# Nanobody Swaps at a Mixed Greasy and Charged Site on an Anti-Sigma Factor Antagonist

The site examined here sets two demands side by side. Part of it is greasy, built from leucine, alanine and proline, and rewards broad nonpolar surface. Around this lie several arginines and an aspartate, which penalize a binder that buries them without a partner or meets them with like charge. A good binder has to serve both within a few loops.

The target is an anti-sigma factor antagonist from Micromonosporaceae. Proteins of this family help control transcription by binding the anti-sigma factors that hold sigma factors in check. The binder is a nanobody of 113 residues. Structures and outcomes alike are computed, not measured: each effect reported rests on how a structure prediction model scores the interface.

Target sequence: MTDHSLTVTTRAVGERVAVLTVSGEIDRASREVLATAAADVLEQGRHRLVLDLTGLEFCDSSGLSLFVELHRRTLALAGGLRLGGARPLVATVILATSLDRLLRLHPTADAAVDAALRDD

Starting binder sequence: DVQLQASGGGSVQAGGSLRLSCVASQNPSNFYWMGWYRQVPGSQRERVALIGPGFINYAGSVEGRFTISRDNAKNSIYLQMNNLKPEDSAVYYCRAGGDRDYWGQGTQVTVSS

This is the structural model for those sequences.
Amino acid sequence: MTDHSLTVTTRAVGERVAVLTVSGEIDRASREVLATAAADVLEQGRHRLVLDLTGLEFCDSSGLSLFVELHRRTLALAGGLRLGGARPLVATVILATSLDRLLRLHPTADAAVDAALRDD
Amino acid sequence: DVQLQASGGGSVQAGGSLRLSCVASQNPSNFYWMGWYRQVPGSQRERVALIGPGFINYAGSVEGRFTISRDNAKNSIYLQMNNLKPEDSAVYYCRAGGDRDYWGQGTQVTVSS
Repeated sequence: MTDHSLTVTTRAVGERVAVLTVSGEIDRASREVLATAAADVLEQGRHRLVLDLTGLEFCDSSGLSLFVELHRRTLALAGGLRLGGARPLVATVILATSLDRLLRLHPTADAAVDAALRDD
Repeated sequence: DVQLQASGGGSVQAGGSLRLSCVASQNPSNFYWMGWYRQVPGSQRERVALIGPGFINYAGSVEGRFTISRDNAKNSIYLQMNNLKPEDSAVYYCRAGGDRDYWGQGTQVTVSS
């Protein structure tokens, strides 16, 4: 039995940062919820994204691919992507696959926001 | 700037033990994770052990023999290496990551038969 519910909420920080709070599970069926929320904030001109992953219970390969895609999109817009508060399961997969070379991990969303505000 | 200083390498006979230390120039909790990697000449660095918030991860070749730990009060991580084998001979590197990636100087571990 799989429940693929995903909730994403957004908040603005300063002029250039958006925090997307992610709760539930990311897989092929649910990833569009995050992709759409991210696209909306990017269209609004906030190109420094922080994903608050404290509520993320599971992320498969399609979700990791979306993180890499968001990294690339934000970089192309002179912004950046940061991940805060990833739980052990998600953090272990990112580190074990060496995606930490692209995906910047922070202990908390607040730490990621602080870094995003100091960027450049 | 962040600096990582690794120490504790040396020569031991197979079956012996060593304890590596890595002292960071700031509180390890400022990094998302820290860990140990190792490298033999002509090979790429391989992950040995990682430690972060609520997780520890070991390479399969060292699981059960090596133990990583963190002491935030001393700005340090450690690698206790037991039942060492000649295959464990390598230069061992401390690494800290998160927003940016930092490496320490290596410390040589040599295990003789």

Residue numbers count straight along each chain, not by an antibody scheme. In the starting model, binder Tyr32 (CDR1) hydrogen-bonds to the backbone of target Ala86 and rests against Ala91, Leu105, His106 and Pro107. Binder Trp33 (CDR1) and Leu50 (CDR2) lie on target Leu95, and binder Phe55 (CDR2) covers Pro88, Ala91 and Leu95. In CDR3, binder Arg95 pairs with target Asp100 but sits near the like charge of Arg101, while binder Asp99 forms a salt bridge with target Arg82 and hydrogen-bonds to His106. Each variant below carries its swaps on the incumbent, the best design so far.

## Asp101Gly

This swap replaces a CDR3 aspartate with glycine. In the incumbent, binder Asp101 has no lasting contact with the target. Regarding the target, the Asp101Gly variant is predicted to be a worse binder than the incumbent, which therefore stays. The model finds no placement of the variant that can be trusted. Glycine removes a negative charge and loosens the chain, and either could matter, but the contacts do not explain the result.

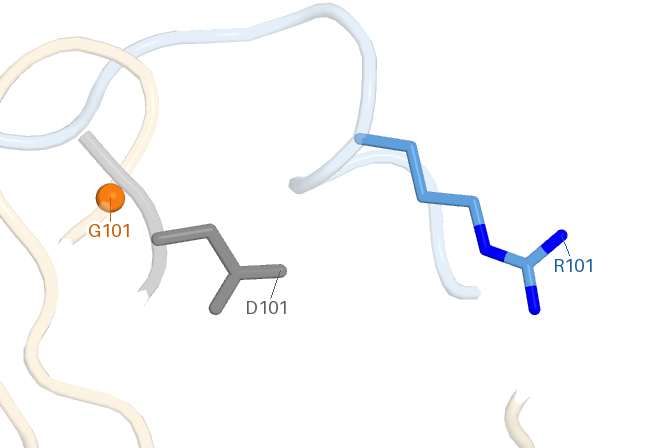
Close-up of Asp101Gly, with the old side chain in gray, the new one in orange and target Arg101 in blue. Throughout, dashed lines are the polar contacts of just the one model drawn; a bond that most other predictions lack is treated as absent in the text.

## Asp99Trp

Binder Asp99, also in CDR3, forms the salt bridge with target Arg82 and both hydrogen-bonds to and rests against His106. Here it becomes tryptophan. Against the target, Asp99Trp makes for a worse binder, according to the prediction, and is not kept. No reliable new contacts emerge. A likely factor is that tryptophan, though large, has no negative charge to offer Arg82.

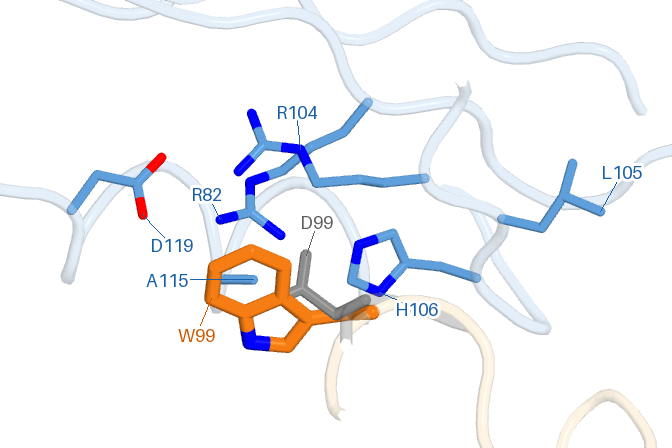
Close-up of Asp99Trp, with target residues Arg82, Arg104, Leu105, His106, Ala115 and Asp119.

## Trp33Asn

Binder Trp33 in CDR1 lies against target Leu95, and this swap puts a smaller, polar asparagine in its place. Trp33Asn in the binder is expected to raise affinity for the target, and by a large margin. It becomes part of the incumbent.

Asn33 hydrogen-bonds to target Asp100. Elsewhere, binder Tyr37 now rests against Arg101, and binder Arg47 hydrogen-bonds to the backbone of Leu95 and to Ser98. In exchange, Tyr32 loses its hydrogen bond to Ala86 and its contact with Ala91, and Phe55 moves off Pro88. The gain probably reflects a polar side chain suiting the charged edge of the site better than a bulky aromatic one.

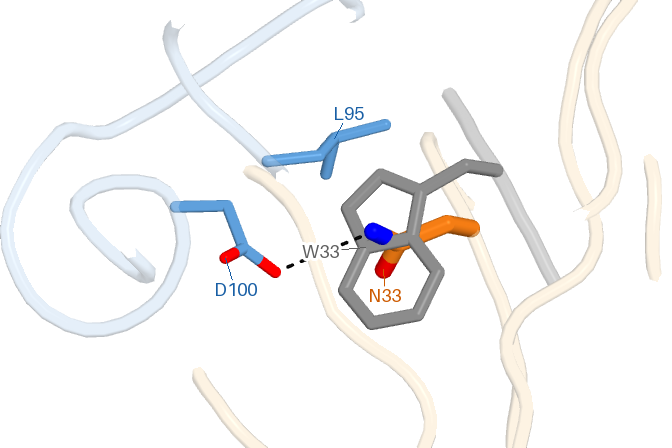
Close-up of Trp33Asn, with target residues Leu95 and Asp100.

## Asp101Ser

In the new incumbent, binder Asp101 forms a salt bridge with target Arg101. This variant replaces it with serine, which is small and polar but uncharged. The short version for Asp101Ser: likely much worse binding. The incumbent is unchanged. Ser101 makes no lasting contact with the target, and the lost charge pairing is the plainest candidate for the cause.

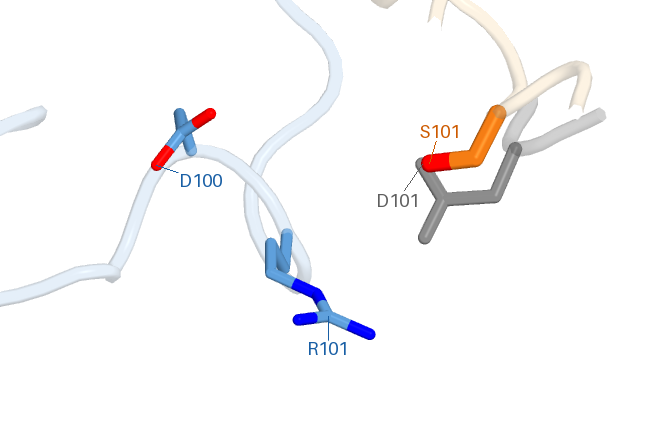
Close-up of Asp101Ser, with target residues Asp100 and Arg101.

## Asn33Lys with Gly98Tyr

Two swaps come together here. Binder Asn33 hydrogen-bonds to target Asp100, and binder Gly98 in CDR3 shares a backbone-to-backbone hydrogen bond with target Leu105. Lysine and tyrosine take their places. In terms of predicted binding, the pair is a large step backward from the incumbent, and neither swap is retained. The modelled placement is too uncertain to read. Lysine could in principle pair with Asp100, while tyrosine adds bulk where the chains run close, but this variant cannot divide the blame.

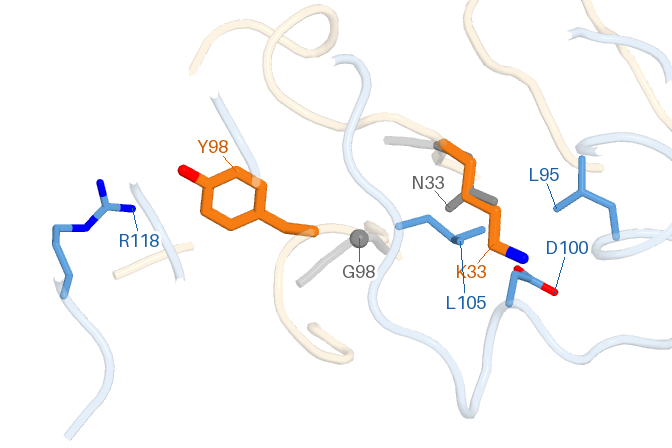
Close-up of Asn33Lys and Gly98Tyr, laid onto the earlier design's pose, with target residues Leu95, Asp100, Leu105 and Arg118.

## Tyr32Val with Asp99Ser

Binder Tyr32 rests against target Leu105, His106 and Pro107, and binder Asp99 holds Arg82 and His106. This variant shrinks both, to valine and serine. Predicted binding is evaluated for the pair, which hurts it badly, so the incumbent holds. The model settles on no dependable arrangement. The pair gives up an aromatic ring and a negative charge at once, and which loss weighs more cannot be told.

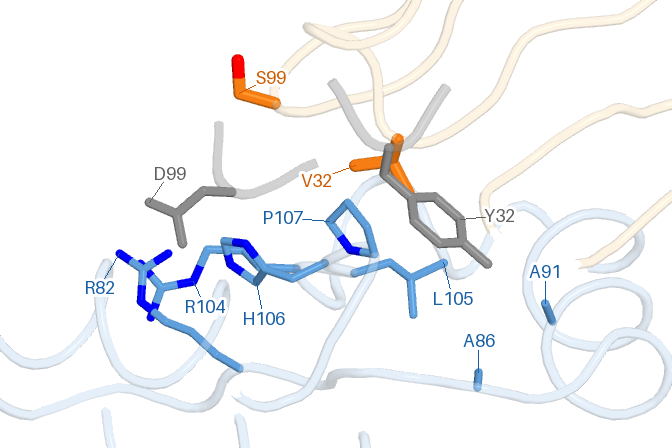
Close-up of Tyr32Val and Asp99Ser, with target residues including Arg82, Ala91, Arg104, Leu105, His106 and Pro107.

## Gly98Phe

Binder Gly98 returns, this time alone, with phenylalanine replacing the glycine that shares a backbone hydrogen bond with target Leu105. Regarding the target, the Gly98Phe variant is predicted to be a far worse binder than the incumbent, and it goes no further. No trustworthy pose comes out of the model. A large side chain probably has no room where the two backbones meet.

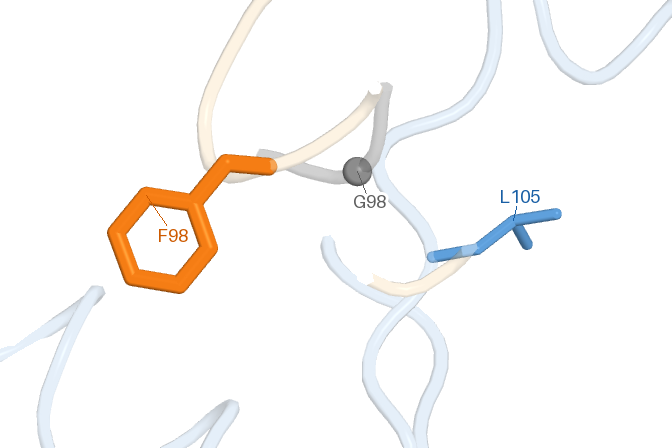
Close-up of Gly98Phe, laid onto the earlier design's pose, with target Leu105.

## Arg95Asn

Binder Arg95 forms a salt bridge with target Asp100, hydrogen-bonds to its backbone and lies against Arg101 despite the like charge. Asparagine replaces it. Against the target, Arg95Asn makes for a worse binder in the model's estimate, and Arg95 remains in the incumbent.

Asn95 has no lasting contact. Binder Arg47 takes over a salt bridge with Asp100, though this brings it near Arg101, and the hydrogen bonds from Asn33 to Asp100 and from Arg47 to Ser98 disappear. The substitute pairing apparently does not make up for what is lost.

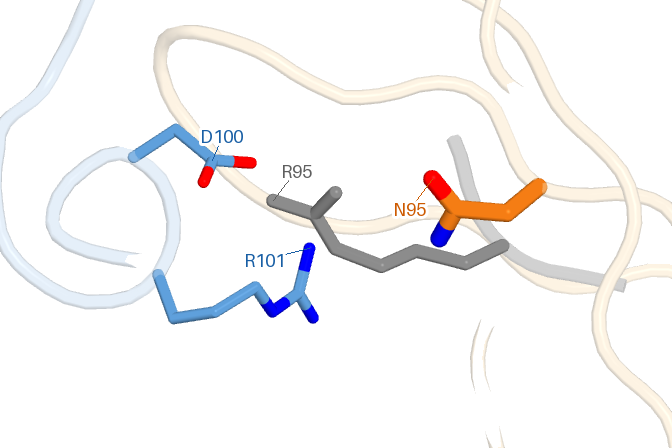
Close-up of Arg95Asn, with target residues Asp100 and Arg101.

## Tyr32Leu with Phe55Trp

This variant changes two aromatic positions: Tyr32, which covers target Leu105, His106 and Pro107, becomes leucine, and Phe55, which rests on Leu95, becomes tryptophan. Together, Tyr32Leu and Phe55Trp in the binder are expected to lower affinity for the target substantially. Neither is adopted. No new contact can be read with confidence. Leucine is nonpolar but lacks an aromatic face, which may count against it, yet the two effects remain entangled.

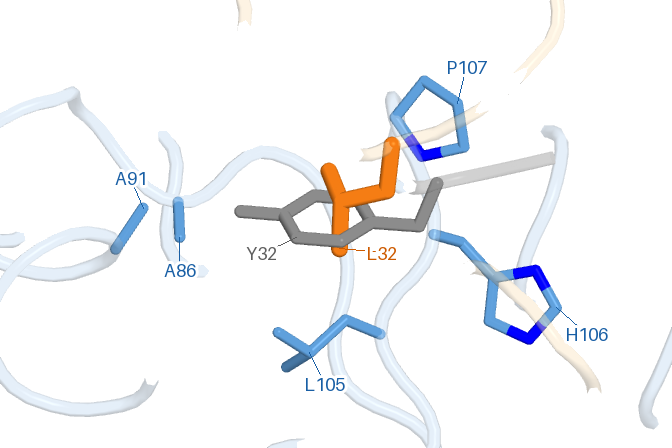
Close-up of Tyr32Leu, with target residues Ala86, Ala91, Leu105, His106 and Pro107.

## Asp99Glu

Glutamate keeps the negative charge of binder Asp99, which pairs with target Arg82 and hydrogen-bonds to His106, but its side chain is longer. The short version for Asp99Glu: likely much worse binding. Asp99 stays in the incumbent. The model offers no firm pose, so the new contacts are unknown. Charge alone seems insufficient here, and the extra length may fit poorly.

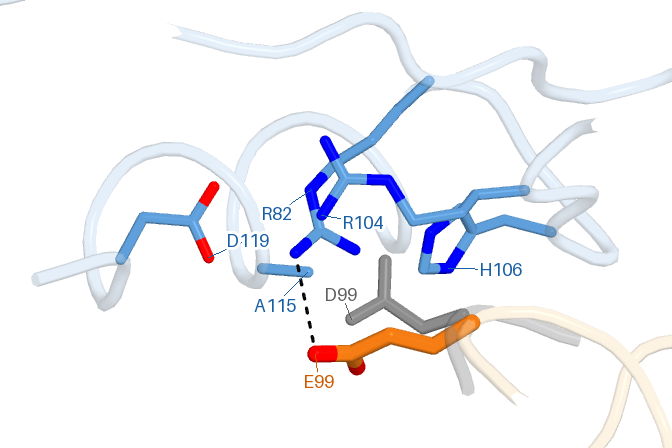
Close-up of Asp99Glu, with target residues Arg82, Arg104, His106, Ala115 and Asp119.

## Tyr32Trp

Binder Tyr32, resting against target Leu105, His106 and Pro107, is exchanged for the larger aromatic tryptophan. In terms of predicted binding, Tyr32Trp is an improvement over the incumbent, and it is carried forward.

Trp32 reaches Ala91, Leu95, Asp100, Leu105 and His106. Binder Pro53 now covers Pro107, and Asp99 adds contact with Arg104 and a backbone-to-backbone hydrogen bond with Leu105. The cost is the hydrogen bond from Asn33 to Asp100, the contact of Tyr37 with Arg101 and the hydrogen bond from Arg47 to Ser98. Wider aromatic cover over the greasy patch is the likely benefit.

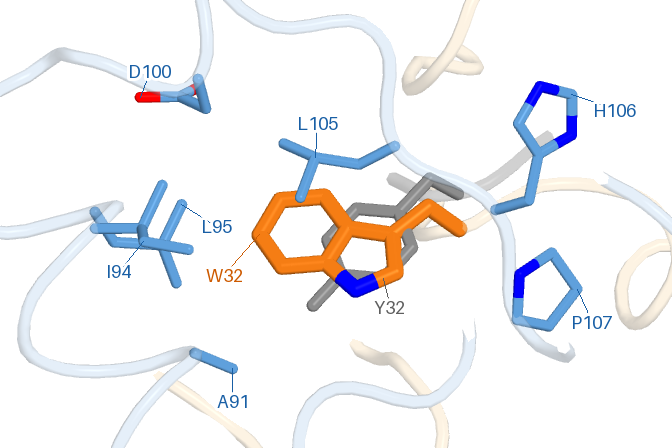
Close-up of Tyr32Trp, with target residues including Ala91, Leu95, Asp100, Leu105, His106 and Pro107.

## Phe31Tyr

Binder Phe31 in CDR1 makes only marginal contact with target Pro107. Tyrosine keeps the ring and adds a hydroxyl group. Predicted binding is evaluated for Phe31Tyr, which hurts it badly, and the incumbent stands. The variant has no dependable pose. So little contact existed beforehand that the interface does not explain the size of the drop.

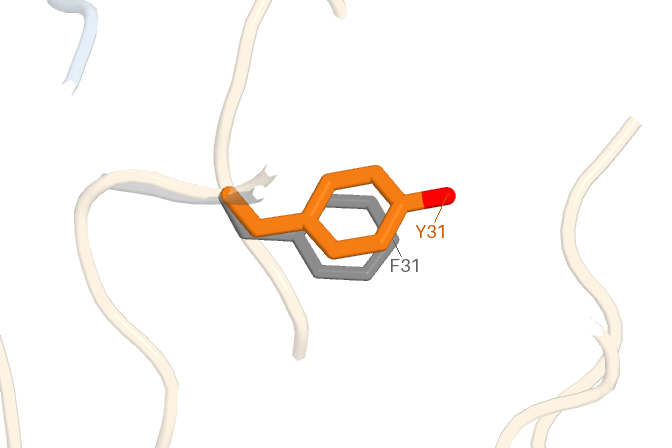
Close-up of Phe31Tyr, laid onto the earlier design's pose, with no target residue near enough to be drawn.

## Gly54Phe

Binder Gly54 in CDR2 only grazes target Pro88, and phenylalanine brings a large nonpolar side chain to the spot. Regarding the target, the Gly54Phe variant is predicted to be a worse binder than the incumbent, so glycine remains. Phe54 does rest against Pro88 as its chemistry suggests. That extra greasy contact evidently does not pay for itself, perhaps because of the bulk, though the contacts show no specific cost.

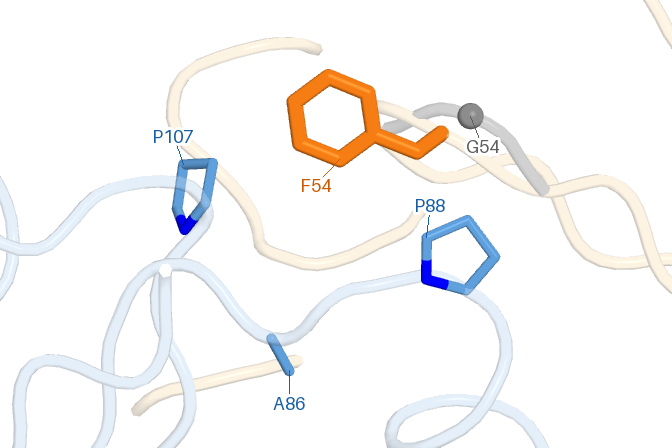
Close-up of Gly54Phe, with target residues Ala86, Pro88 and Pro107.

## Asp99Thr

In the incumbent, binder Asp99 pairs with target Arg82, touches Arg104 and His106, and hydrogen-bonds to His106 and, through its backbone, to Leu105. Threonine takes its place. Against the target, Asp99Thr makes for a far worse binder by prediction, and it is dropped. Thr99 still rests against Arg104 and His106, but the salt bridge and both hydrogen bonds are gone. Contact without charge is probably not enough here.

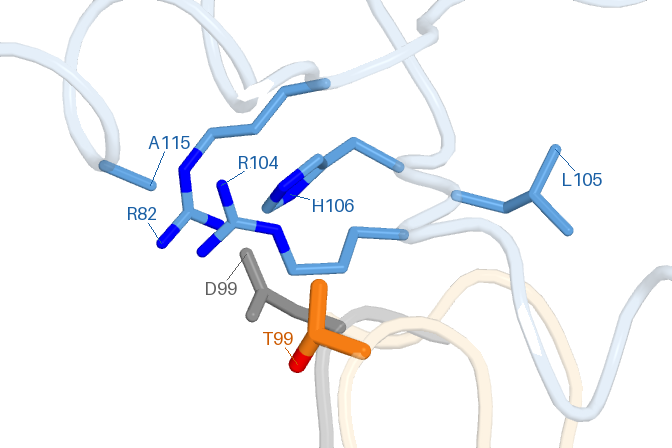
Close-up of Asp99Thr, with target residues Arg82, Arg104, Leu105, His106 and Ala115.

## Trp32Gly

Binder Trp32 spans target Ala91, Leu95, Asp100, Leu105 and His106, and this variant strips it back to glycine. Trp32Gly in the binder is expected to lower affinity for the target by a large margin, leaving Trp32 in the incumbent. The model no longer places the binder with confidence. Loss of the whole aromatic side chain is the likely reason, and here no second swap clouds the reading.

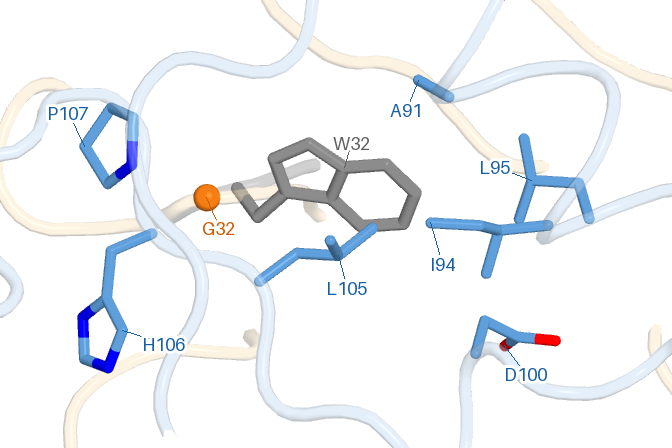
Close-up of Trp32Gly, with target residues including Ala91, Leu95, Asp100, Leu105, His106 and Pro107.

## Asn30Trp

Binder Asn30 in CDR1 has a slight contact with target Pro107, and tryptophan replaces it. The short version for Asn30Trp: likely much worse binding. The swap is set aside. Trp30 touches Pro107 no more than asparagine does. Meanwhile Asp99 loses its hydrogen bonds to Leu105 and His106, and Arg95 moves near the like charge of Arg101, although Asp101 gains a salt bridge with that residue. The added bulk seems to disturb better contacts elsewhere.

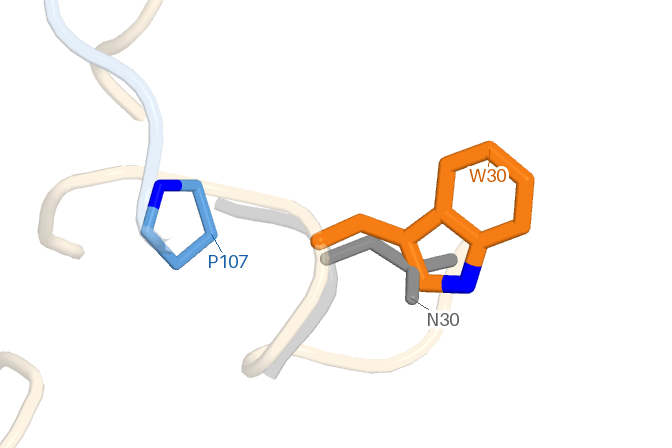
Close-up of Asn30Trp, with target Pro107.

## Ser29Ile

Binder Ser29, another CDR1 residue at the margin of target Pro107, becomes the larger, nonpolar isoleucine. In terms of predicted binding, Ser29Ile is a large step backward from the incumbent and is not kept. Ile29 has no lasting contact, the whole pose shifts, and Asp99 loses its touch on Arg104 and its hydrogen bond to His106. The harm probably comes through that shift more than through position 29 itself.

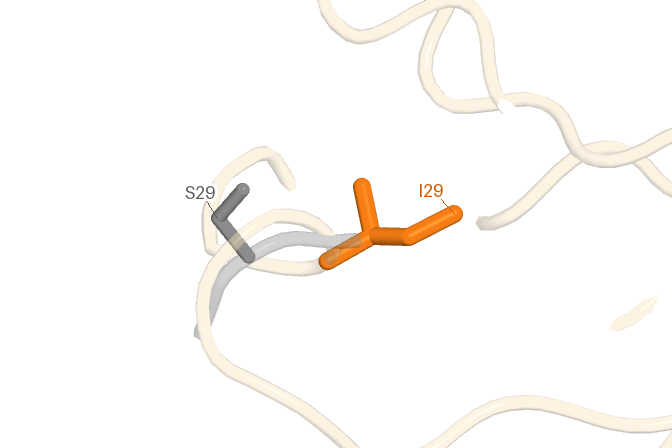
Close-up of Ser29Ile, with the old binder laid onto the new pose and no target residue near enough to be drawn.

## Gly98Leu

Leucine now replaces binder Gly98, whose backbone hydrogen-bonds with that of target Leu105. Predicted binding is evaluated for Gly98Leu, which hurts it badly, and the glycine stays. Again the model gives no firm placement. Leucine is nonpolar but not aromatic, so the difficulty is more likely side-chain bulk than aromatic character.

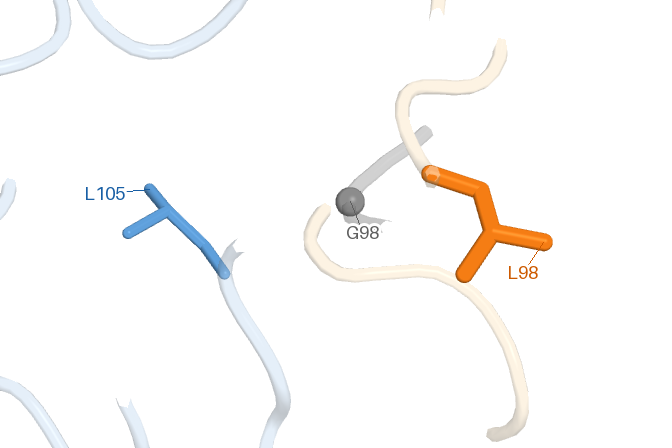
Close-up of Gly98Leu, with target Leu105.

## Gly54Asn with Arg95Thr

Two swaps arrive together. Binder Gly54 grazes target Pro88, and Arg95, in this incumbent, has only a faint contact with Asp100. They become asparagine and threonine. Regarding the target, the Gly54Asn and Arg95Thr variant is predicted to be a better binder than the incumbent, and both swaps are adopted.

Asn54 hydrogen-bonds to the backbone of Ala86 and rests against Pro88. Thr95 makes no lasting contact, and binder Arg47 adds contact with Leu95. The new hydrogen bond is a plausible source of the gain, but the swaps are not separated, so neither earns the credit alone.

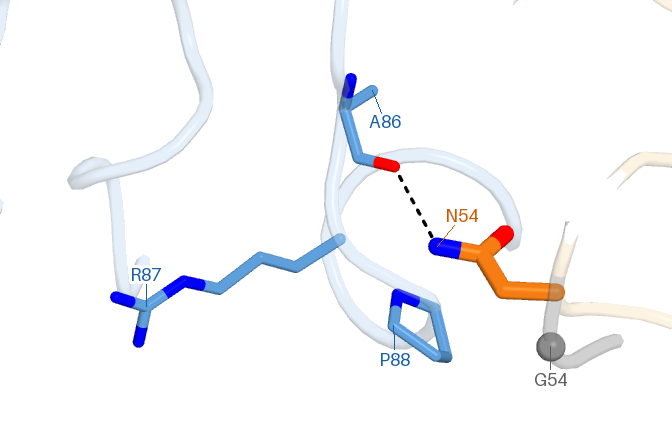
Close-up of Gly54Asn, with target residues Ala86, Arg87 and Pro88.

## The best design

The best design overall is this last one, which combines Tyr32Trp, Trp33Asn, Gly54Asn and Arg95Thr. It is predicted to bind far better than the starting design, with a confidently modelled interface. Whether it binds in reality is unknown.

Final binder sequence: DVQLQASGGGSVQAGGSLRLSCVASQNPSNFWNMGWYRQVPGSQRERVALIGPNFINYAGSVEGRFTISRDNAKNSIYLQMNNLKPEDSAVYYCTAGGDRDYWGQGTQVTVSS

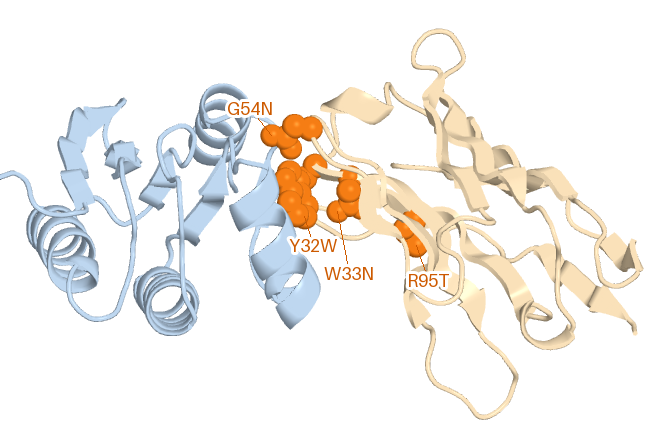
The whole final complex, with the target in pale blue, the binder in pale orange and the side chains that differ from the start as orange spheres.

## What this target wants from a binder

The predictions favor a broad aromatic residue at binder position 32, over target Ala91, Leu95, Leu105 and His106. Tryptophan does better than tyrosine, and glycine does far worse. Valine and leucine also fare badly, but only alongside other swaps.

Position 99 calls for aspartate specifically. Tryptophan, glutamate and threonine each do worse, as does serine in a pair, so both the charge and the short length appear to matter opposite Arg82 and His106. Position 98 favors glycine, since phenylalanine and leucine each do far worse beside Leu105. Position 101 favors aspartate, which pairs with Arg101 in the final model.

Asparagine at position 33 is strongly favored over tryptophan, yet its hydrogen bond to Asp100 is absent from the final interface, so that bond may not be the whole reason. At position 54, asparagine looks promising and phenylalanine does not, though asparagine was tried only together with Arg95Thr. Position 95 depends on context: losing arginine is costly while it holds Asp100, but is tolerated in the later pair, once that contact has faded.

Binder Arg47, which bonds to Leu95 and Asp100, and Phe55, which covers Ala91 and Leu95, look useful in the final model, but neither is tested alone. What the predictions advise against is bulk at position 98, loss of the acids at 99 and 101, and changes at positions 29, 30 and 31, where little contact is at stake and each swap tried does far worse.